The target is a YezG family immunity protein from Eubacteriales.

Target sequence: MMNDKIYQLIFDAVSDFLPEEWTDLIVYLEHGEEAYSYCFYVKTHGKYIKCFDLNIPEEKLLAAFARIEKKVSTERNKLDKCWSNMTMIIDGNGNMKTDFDYTDLSRGNYHYKKAWKKKYLV

Starting minibinder sequence: GLANLRFTAANVRSLLAAAEAHRDGETFTWTDADGDAFRVRARATRFPSGSVFYRFEIRDADDEDEDDEDGLIEAEILLDGNDFRVYDQ

Predicted structure:
């Protein structure tokens, strides 16, 4: 089980980028042996917007992802079973849920990602 | 097809070279290392540090529905000197 402080670090790293009014934040953290795939989606005014479309200065967004990745990799390396994807779900009331997947994504994530969007971006 | 496209070093370097050969935001055809053809739209942002951040929209070459969100890979790739990092695919 990962250290509970990691979830607060993830939220704190992205919270400055959130629009003034938002209802849902969905964080996608995919880890492989030598590859990482990070993004998040924000529901605002009834629509999900990908982090790269939020008018965030992209260099600042990627610096935040680098900070997250460094800490998450450290915590993940302590686990007996390494997840391939973590989904963090936060609503505007402060409720938080985390889902872990262990699906082998080393040969591609296309079908996984389509199913993920259908499941989470509701 | 899209399900078989992998972001290997060979594919990423080939994709980046193709993006550099076209106008920013232009849709072009790209062939991966396995010989599969795709339609790609690329946008680039150059950071003050000199790194270049690419955003790609990739569809099968024969996908005629440009509004089909199910038939799309979105890839974000940072090029930093000779190194690259894939953030989303």
């Amino acid at each position: 089980m990962m250290n509970d402080k990691i979830y607060q670090l993830i939220f704190d790293a992205v919270s400055d980028f959130l629009p003034e009014e938002w209802t849902d934040l969905i964080v996608y953290l995919e880890h492989g042996e030598e590859a990482y795939s990070y993004c998040f989606y924000v529901k605002t005014h009834g629509k999900y917007i990908k982090c790269f479309d939020l008018n965030i200065p992209e260099e600042k967004l990627l610096a935040a992802f680098a900070r997250i990745e460094k800490k998450v990799s450290t915590e993940r390396n302590k686990l007996d079973k390494c997840w391939s994807n973590m989904t963090m779900i936060i609503d505007g009331n402060g409720n938080m849920k985390t889902d872990f997947d262990y699906t082998d994504l080393s040969r591609g994530n296309y079908h996984y990602k389509k199913a993920w969007k259908k499941k989470y971006l509701v | 097809g899209l399900a078989n496209l992998r972001f290997t070093a060979a594919n990423v370097r080939s994709l980046l070279a193709a993006a550099e050969a076209h106008r920013d935001g232009e849709t072009f055809t790209w062939t991966d290392a396995d010989g599969d053809a795709f339609r790609v739209r690329a946008r680039a942002t150059r950071f003050p540090s000199g790194s270049v951040f690419y955003r790609f929209e990739i569809r099968d070459a024969d996908d005629e529905d440009e509004d089909d969100e199910d038939g799309l890979i979105e890839a974000e790739i940072l090029l930093d000197g000779n190194d690259f990092r894939v953030y989303d695919q």

All structures and binding effects described here were computed, not measured.

For the binder carrying L2F+D88N, predicted association with the target was disfavored relative to the starting design, which remained the baseline. Either side chain at loop position 2 lay against target Y110. On the binder's fifth strand, D88 had formed salt bridges with target K50 and K113 and a hydrogen bond to S37, whereas asparagine only rested on target C39 and hydrogen-bonded to K113. Those losses may have outweighed new contacts elsewhere, though L2F could also have contributed.

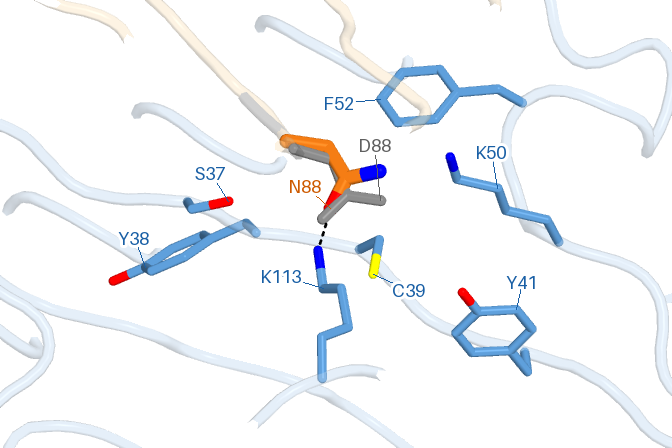
D88N near target S37, C39, K50 and K113, with the old side chain gray, the new one orange and target residues blue. Dashes in these pictures mark polar contacts in a single prediction; a bond that most other predictions lack is treated as absent in the text.

For F53N+R85W+D88I, predicted binding was much lower, and the binder could not be placed reliably. The mutations removed the ring of F53 from target F52, E58 and L62, replaced an arginine lying on target Y36, and put a hydrocarbon where D88 had paired with lysines. Any of these could have done the damage.

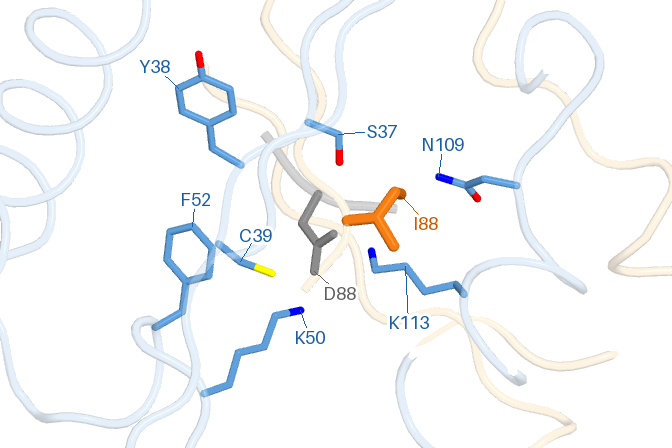
D88I laid onto the baseline pose, near target S37, K50 and K113.

The E74D+Y87V variant's modelled engagement with the target intensified, and it became the baseline. On the fourth strand, the shorter aspartate gave up salt bridges to target K50 and K117. On the fifth, valine lost contact with target S37 and F65 but kept the packing on L62 and the backbone pairing with Y38. Lost contacts hardly explain a gain; one possibility is that valine, which favors β structure, steadied the strand that pairs with the target.

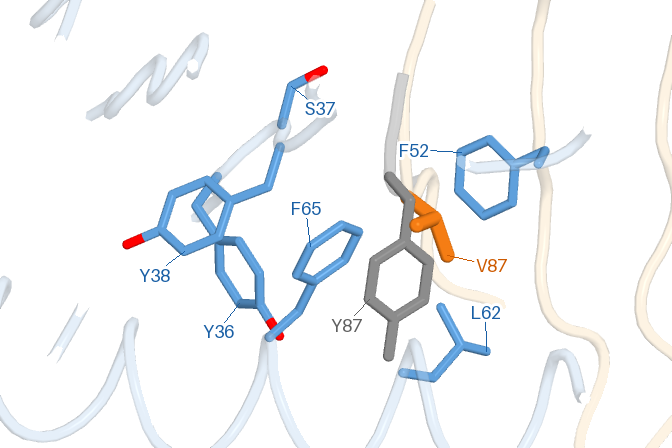
Y87V beside target Y38, L62 and F65.

Introduced into the baseline, S49Y+E76L+R85K produced a loss in predicted binding. Leucine at 76 still lay on target F52 but could not replace the salt bridge to K50, and lysine at 85 dropped the arginine's hydrogen bond to target Y36. The loop tyrosine at 49 found no lasting partner. Binder D74 picked up target K50, apparently without making up the difference.

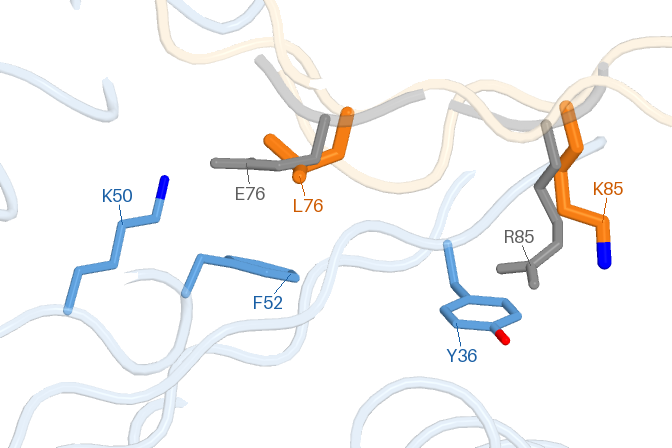
E76L and R85K with target Y36, K50 and F52.

When it came to D70P+I73V, computed binding stayed about where it was, and the baseline was kept. Proline removed the loop's backbone hydrogen bonds to target Y110 and K114, while valine covered target Y110 as isoleucine had. This suggested that the contacts at binder position 70 contributed little.

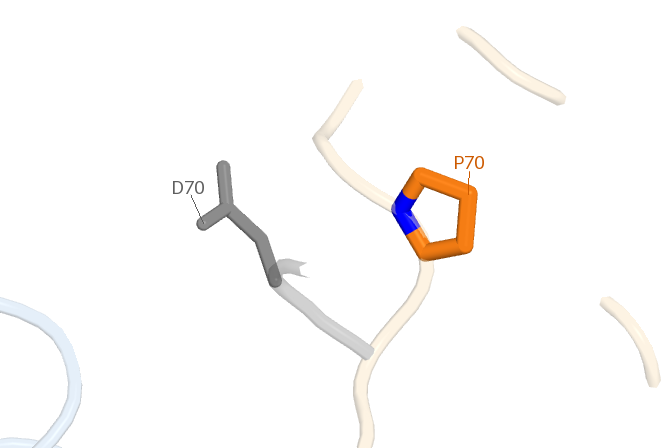
D70P, with the old binder laid onto the new pose and no target residue near enough to draw.

With L2I+T45N, predicted association was on par with the baseline. Isoleucine preserved the contact with target Y110, and asparagine on the second strand hydrogen-bonded to target E58, which threonine had only grazed. The added bond brought no evident net benefit, and the pair was not retained.

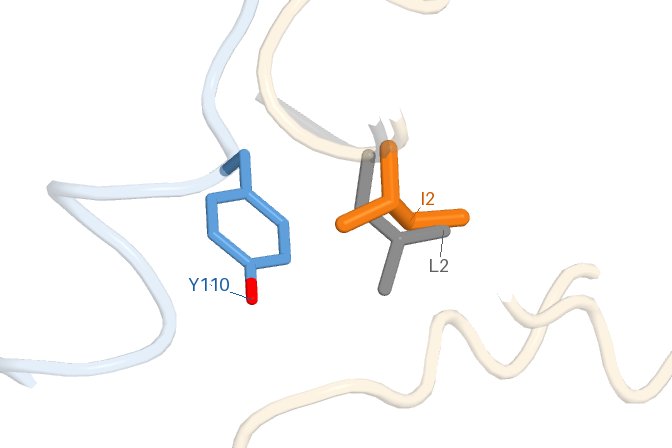
L2I against target Y110.

For F47M+D88P, expected binding was far lower, with no dependable model of the complex. Binder F47 had stretched across E58, E59 and L62 on a target helix. Proline at 88 removed the carboxylate serving target S37, K50 and K113, and it may also have distorted the strand next to the backbone pairing with target Y38.

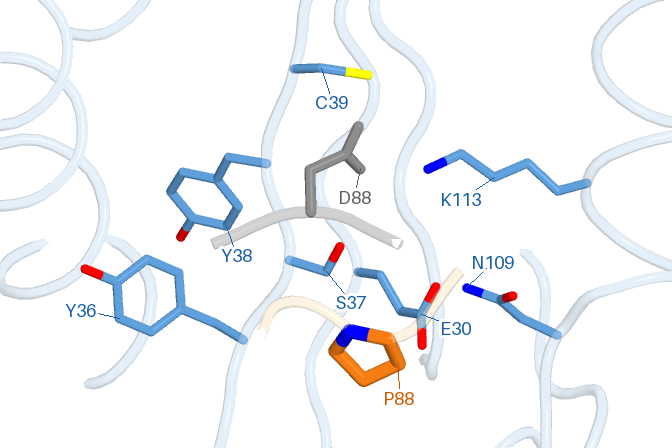
D88P laid onto the baseline pose, near target S37, Y38, C39 and K113.

The F53Y+R55Y+D74E variant's predicted engagement faded sharply, leaving its position on the target unresolved. On the third strand, R55 had lain on target F52, hydrogen-bonded to its backbone and formed a salt bridge with target D53, a combination tyrosine cannot supply. The extra hydroxyl at binder position 53 may also have fitted poorly, but the effects could not be separated.

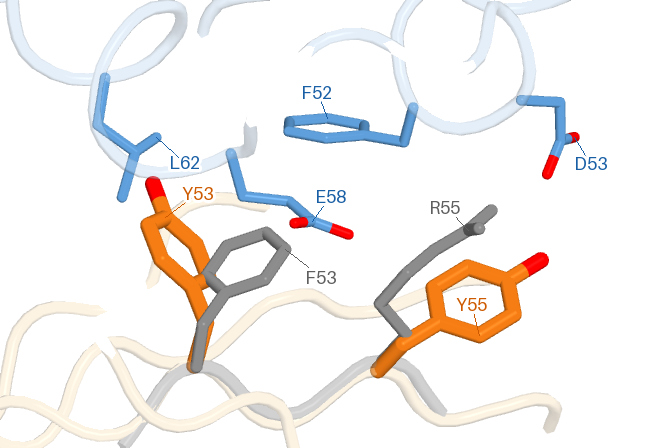
F53Y and R55Y laid onto the baseline pose, with target F52, D53, E58 and L62.

Adding D74E+V86I+V87Y to the baseline produced a loss in computed binding. Glutamate recovered the salt bridges to target K50 and K117, although it also approached the like-charged target D53. Tyrosine reached target Y36, S37 and F65, while position 86 stayed at the margin. Once again the E74 and Y87 combination fared worse despite richer contacts, so the contacts alone did not explain the result.

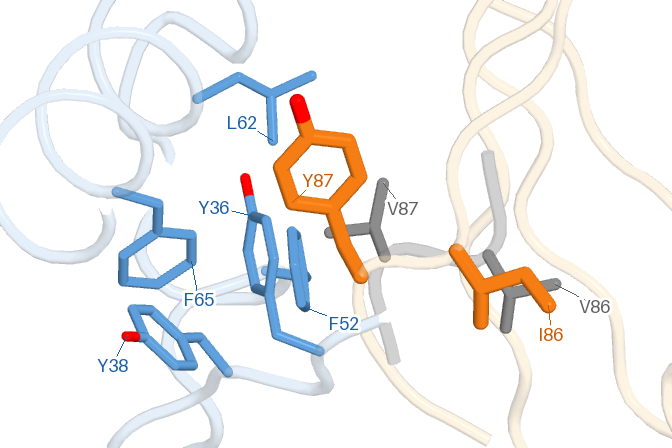
V87Y and V86I near target Y36, Y38, L62 and F65.

As for T45N+G71N, predicted binding got better, and both mutations were carried forward. N45 again hydrogen-bonded to target E58, and N71 gave the loop a hydrogen bond to target K114 where glycine had merely brushed Y110. Binder D74 also engaged target K50, while binder A3 and D70 lost contacts with target Y110. Since T45N had made no net difference alongside L2I, G71N or the combination may have mattered, but neither mutation was tried alone.

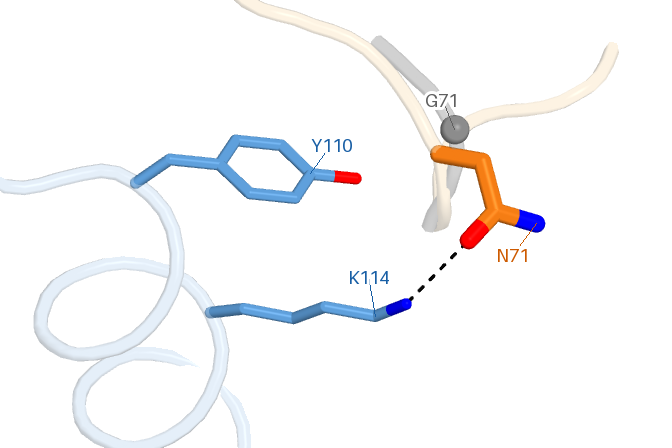
G71N with target Y110 and K114.

For the binder carrying F47K+Q89Y, modelled association was about level with the new baseline, which stayed in place. Lysine exchanged part of the aromatic packing for salt bridges with target E58 and E59, and the terminal tyrosine settled against target N109. Meanwhile binder F53 lost target L62, and binder D74 switched from target K50 to K117. Charge pairing plausibly compensated for the missing ring on this acidic stretch of helix.

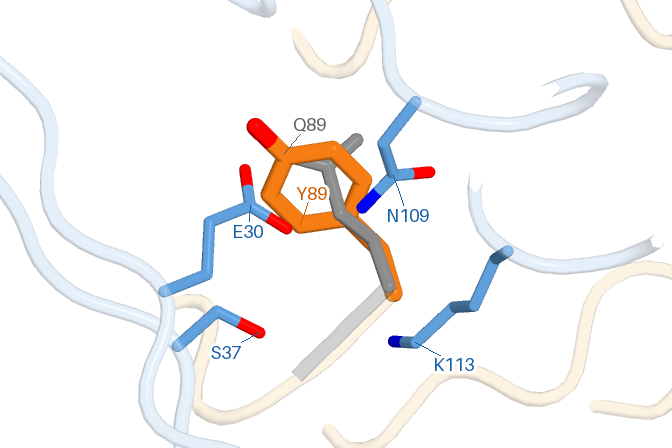
Q89Y near target S37, N109 and K113.

For R43H+E76W, predicted binding held steady, and neither mutation was kept. Position 43 made no lasting target contact in either form. Tryptophan stayed on target F52 without the salt bridge to K50, and binder R55 lost its hold on that same phenylalanine. New packing along the fifth strand, including binder V87 against target F65, may have balanced these losses.

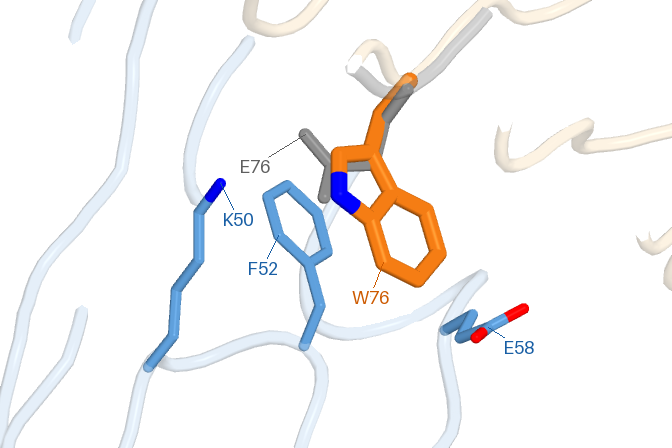
E76W with target K50, F52 and E58.

The L2S+F53W variant's computed engagement fell away steeply, and no trustworthy arrangement emerged. Serine offered little surface for target Y110, and tryptophan may have been too large for the space among target F52, E58 and L62. Asparagine, tyrosine and tryptophan at binder position 53 had now all accompanied large losses, suggesting a close fit for phenylalanine, although each came with other mutations.

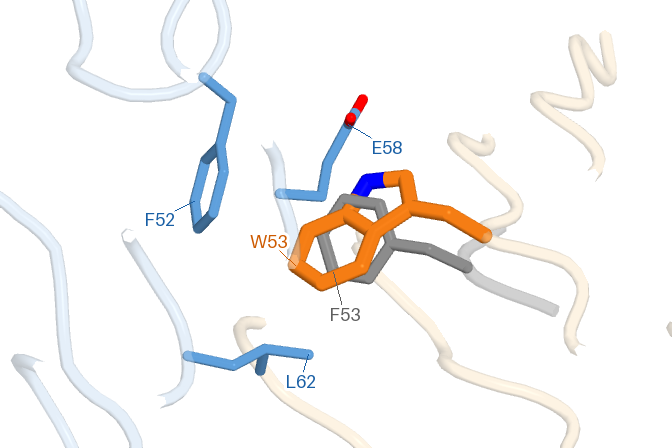
F53W laid onto the baseline pose, among target F52, E58 and L62.

Placed in the baseline, L2Q+R43M+F47I produced a drop in predicted binding. Glutamine still lay on target Y110, and position 43 remained out of contact. The clearest change was at 47, where isoleucine only skimmed target E58, E59 and L62. Unlike lysine, it offered no salt bridges in return for the lost packing, a likely reason for the decline.

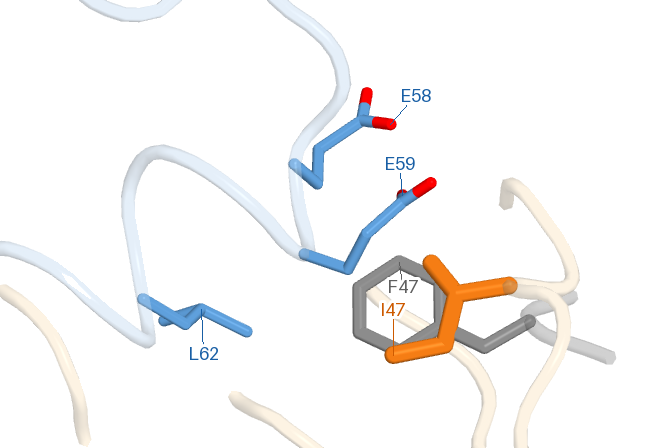
F47I facing target E58, E59 and L62.

When it came to P48V+D74N, modelled binding got worse. The loop proline had only grazed target E59, and valine made no stable contact. Neutral N74 lost both the salt bridge and the backbone hydrogen bond to target K50. That argued for an acid at 74, although removing proline could also have loosened the loop next to binder F47.

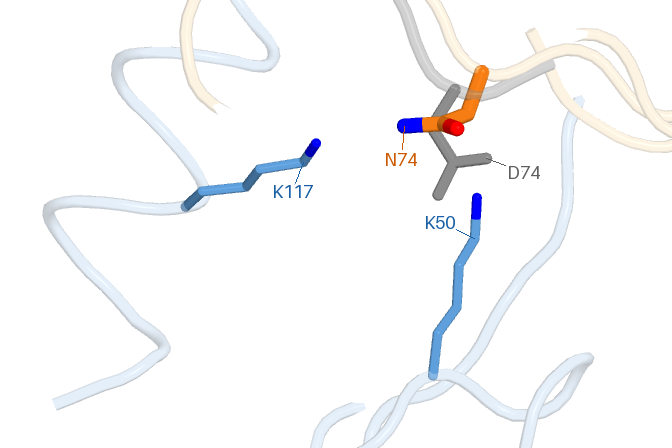
D74N with target K50 and K117.

With R55F+D88R, predicted association was strongly disfavored relative to the baseline, and the binder had no well-defined placement. Phenylalanine could not reproduce the arginine's polar bonds to target F52 and D53. Arginine at 88 reversed the charge facing target K50 and K113, which would be expected to turn attraction into repulsion.

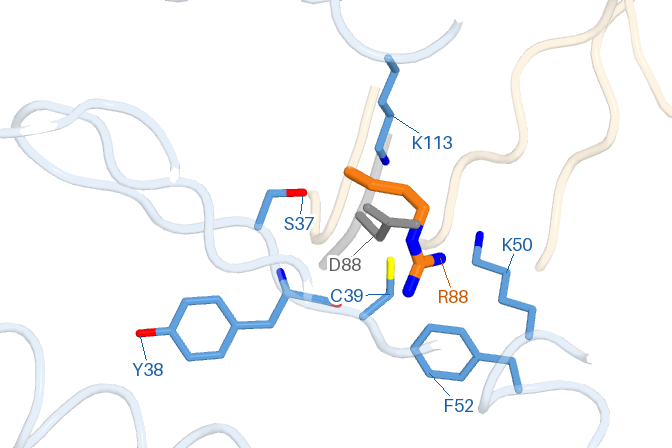
D88R laid onto the baseline pose, near target S37, K50 and K113.

For I73K+D74E+D88N, predicted binding was higher, and the mutations were kept. K73 retained the packing on target Y110 and added a hydrogen bond to N109, while binder E74 bridged target K50 and K117. N88 gave up its salt bridges but hydrogen-bonded to target S37 and K113 and nestled against Y38, C39 and F52. Both D74E and D88N had appeared in poorer designs, so their value probably depended on context. Here N88 sat beside binder V87 rather than Y87 and made fuller contact than before, but no single mutation could be credited.

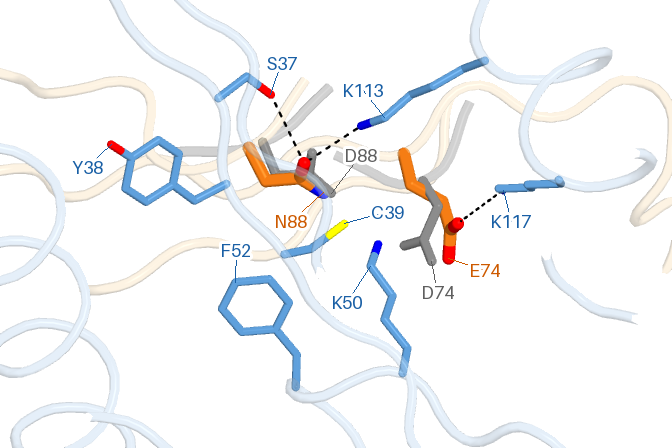
D88N and D74E with target S37, Y38, K50, F52, K113 and K117.

This design was the best overall, with predicted binding far better than at the start. Its net mutations were T45N+G71N+I73K+Y87V+D88N, position 74 having returned to glutamate.

Final sequence: GLANLRFTAANVRSLLAAAEAHRDGETFTWTDADGDAFRVRARANRFPSGSVFYRFEIRDADDEDEDDEDNLKEAEILLDGNDFRVVNQ

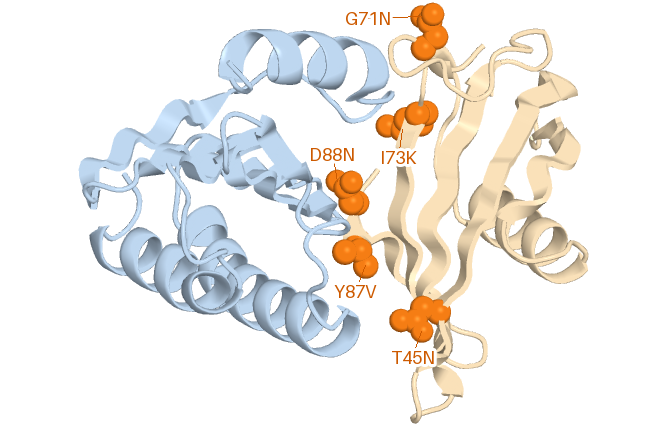
The final complex, with the target pale blue, the binder pale orange and side chains that differ from the start as orange spheres.

Taken together, the predictions favored a binder that covered target F52 and L62 and paired a strand with the backbone of target Y38. On the binder, that meant phenylalanine at 53, arginine at 55 to engage target F52 and D53, and valine rather than tyrosine at 87, supported by the unvaried L78. Binder position 47 seemed to need either a ring to cover the target's E58, E59 and L62 or a lysine to pair with those acids.

Around this core, the predictions favored acids at binder positions 74 and 76 facing target K50, although tryptophan was tolerated at 76, and a small hydrogen-bonding aspartate or asparagine at 88. The best design also had asparagines at 45 and 71, of which only N45 kept a clear target contact, and L2 and K73 against target Y110. The things to avoid, all inferred from combined mutations, were replacing binder F53, putting aromatics at 55 or isoleucine at 47, neutralizing 74, and placing isoleucine, proline or arginine at 88.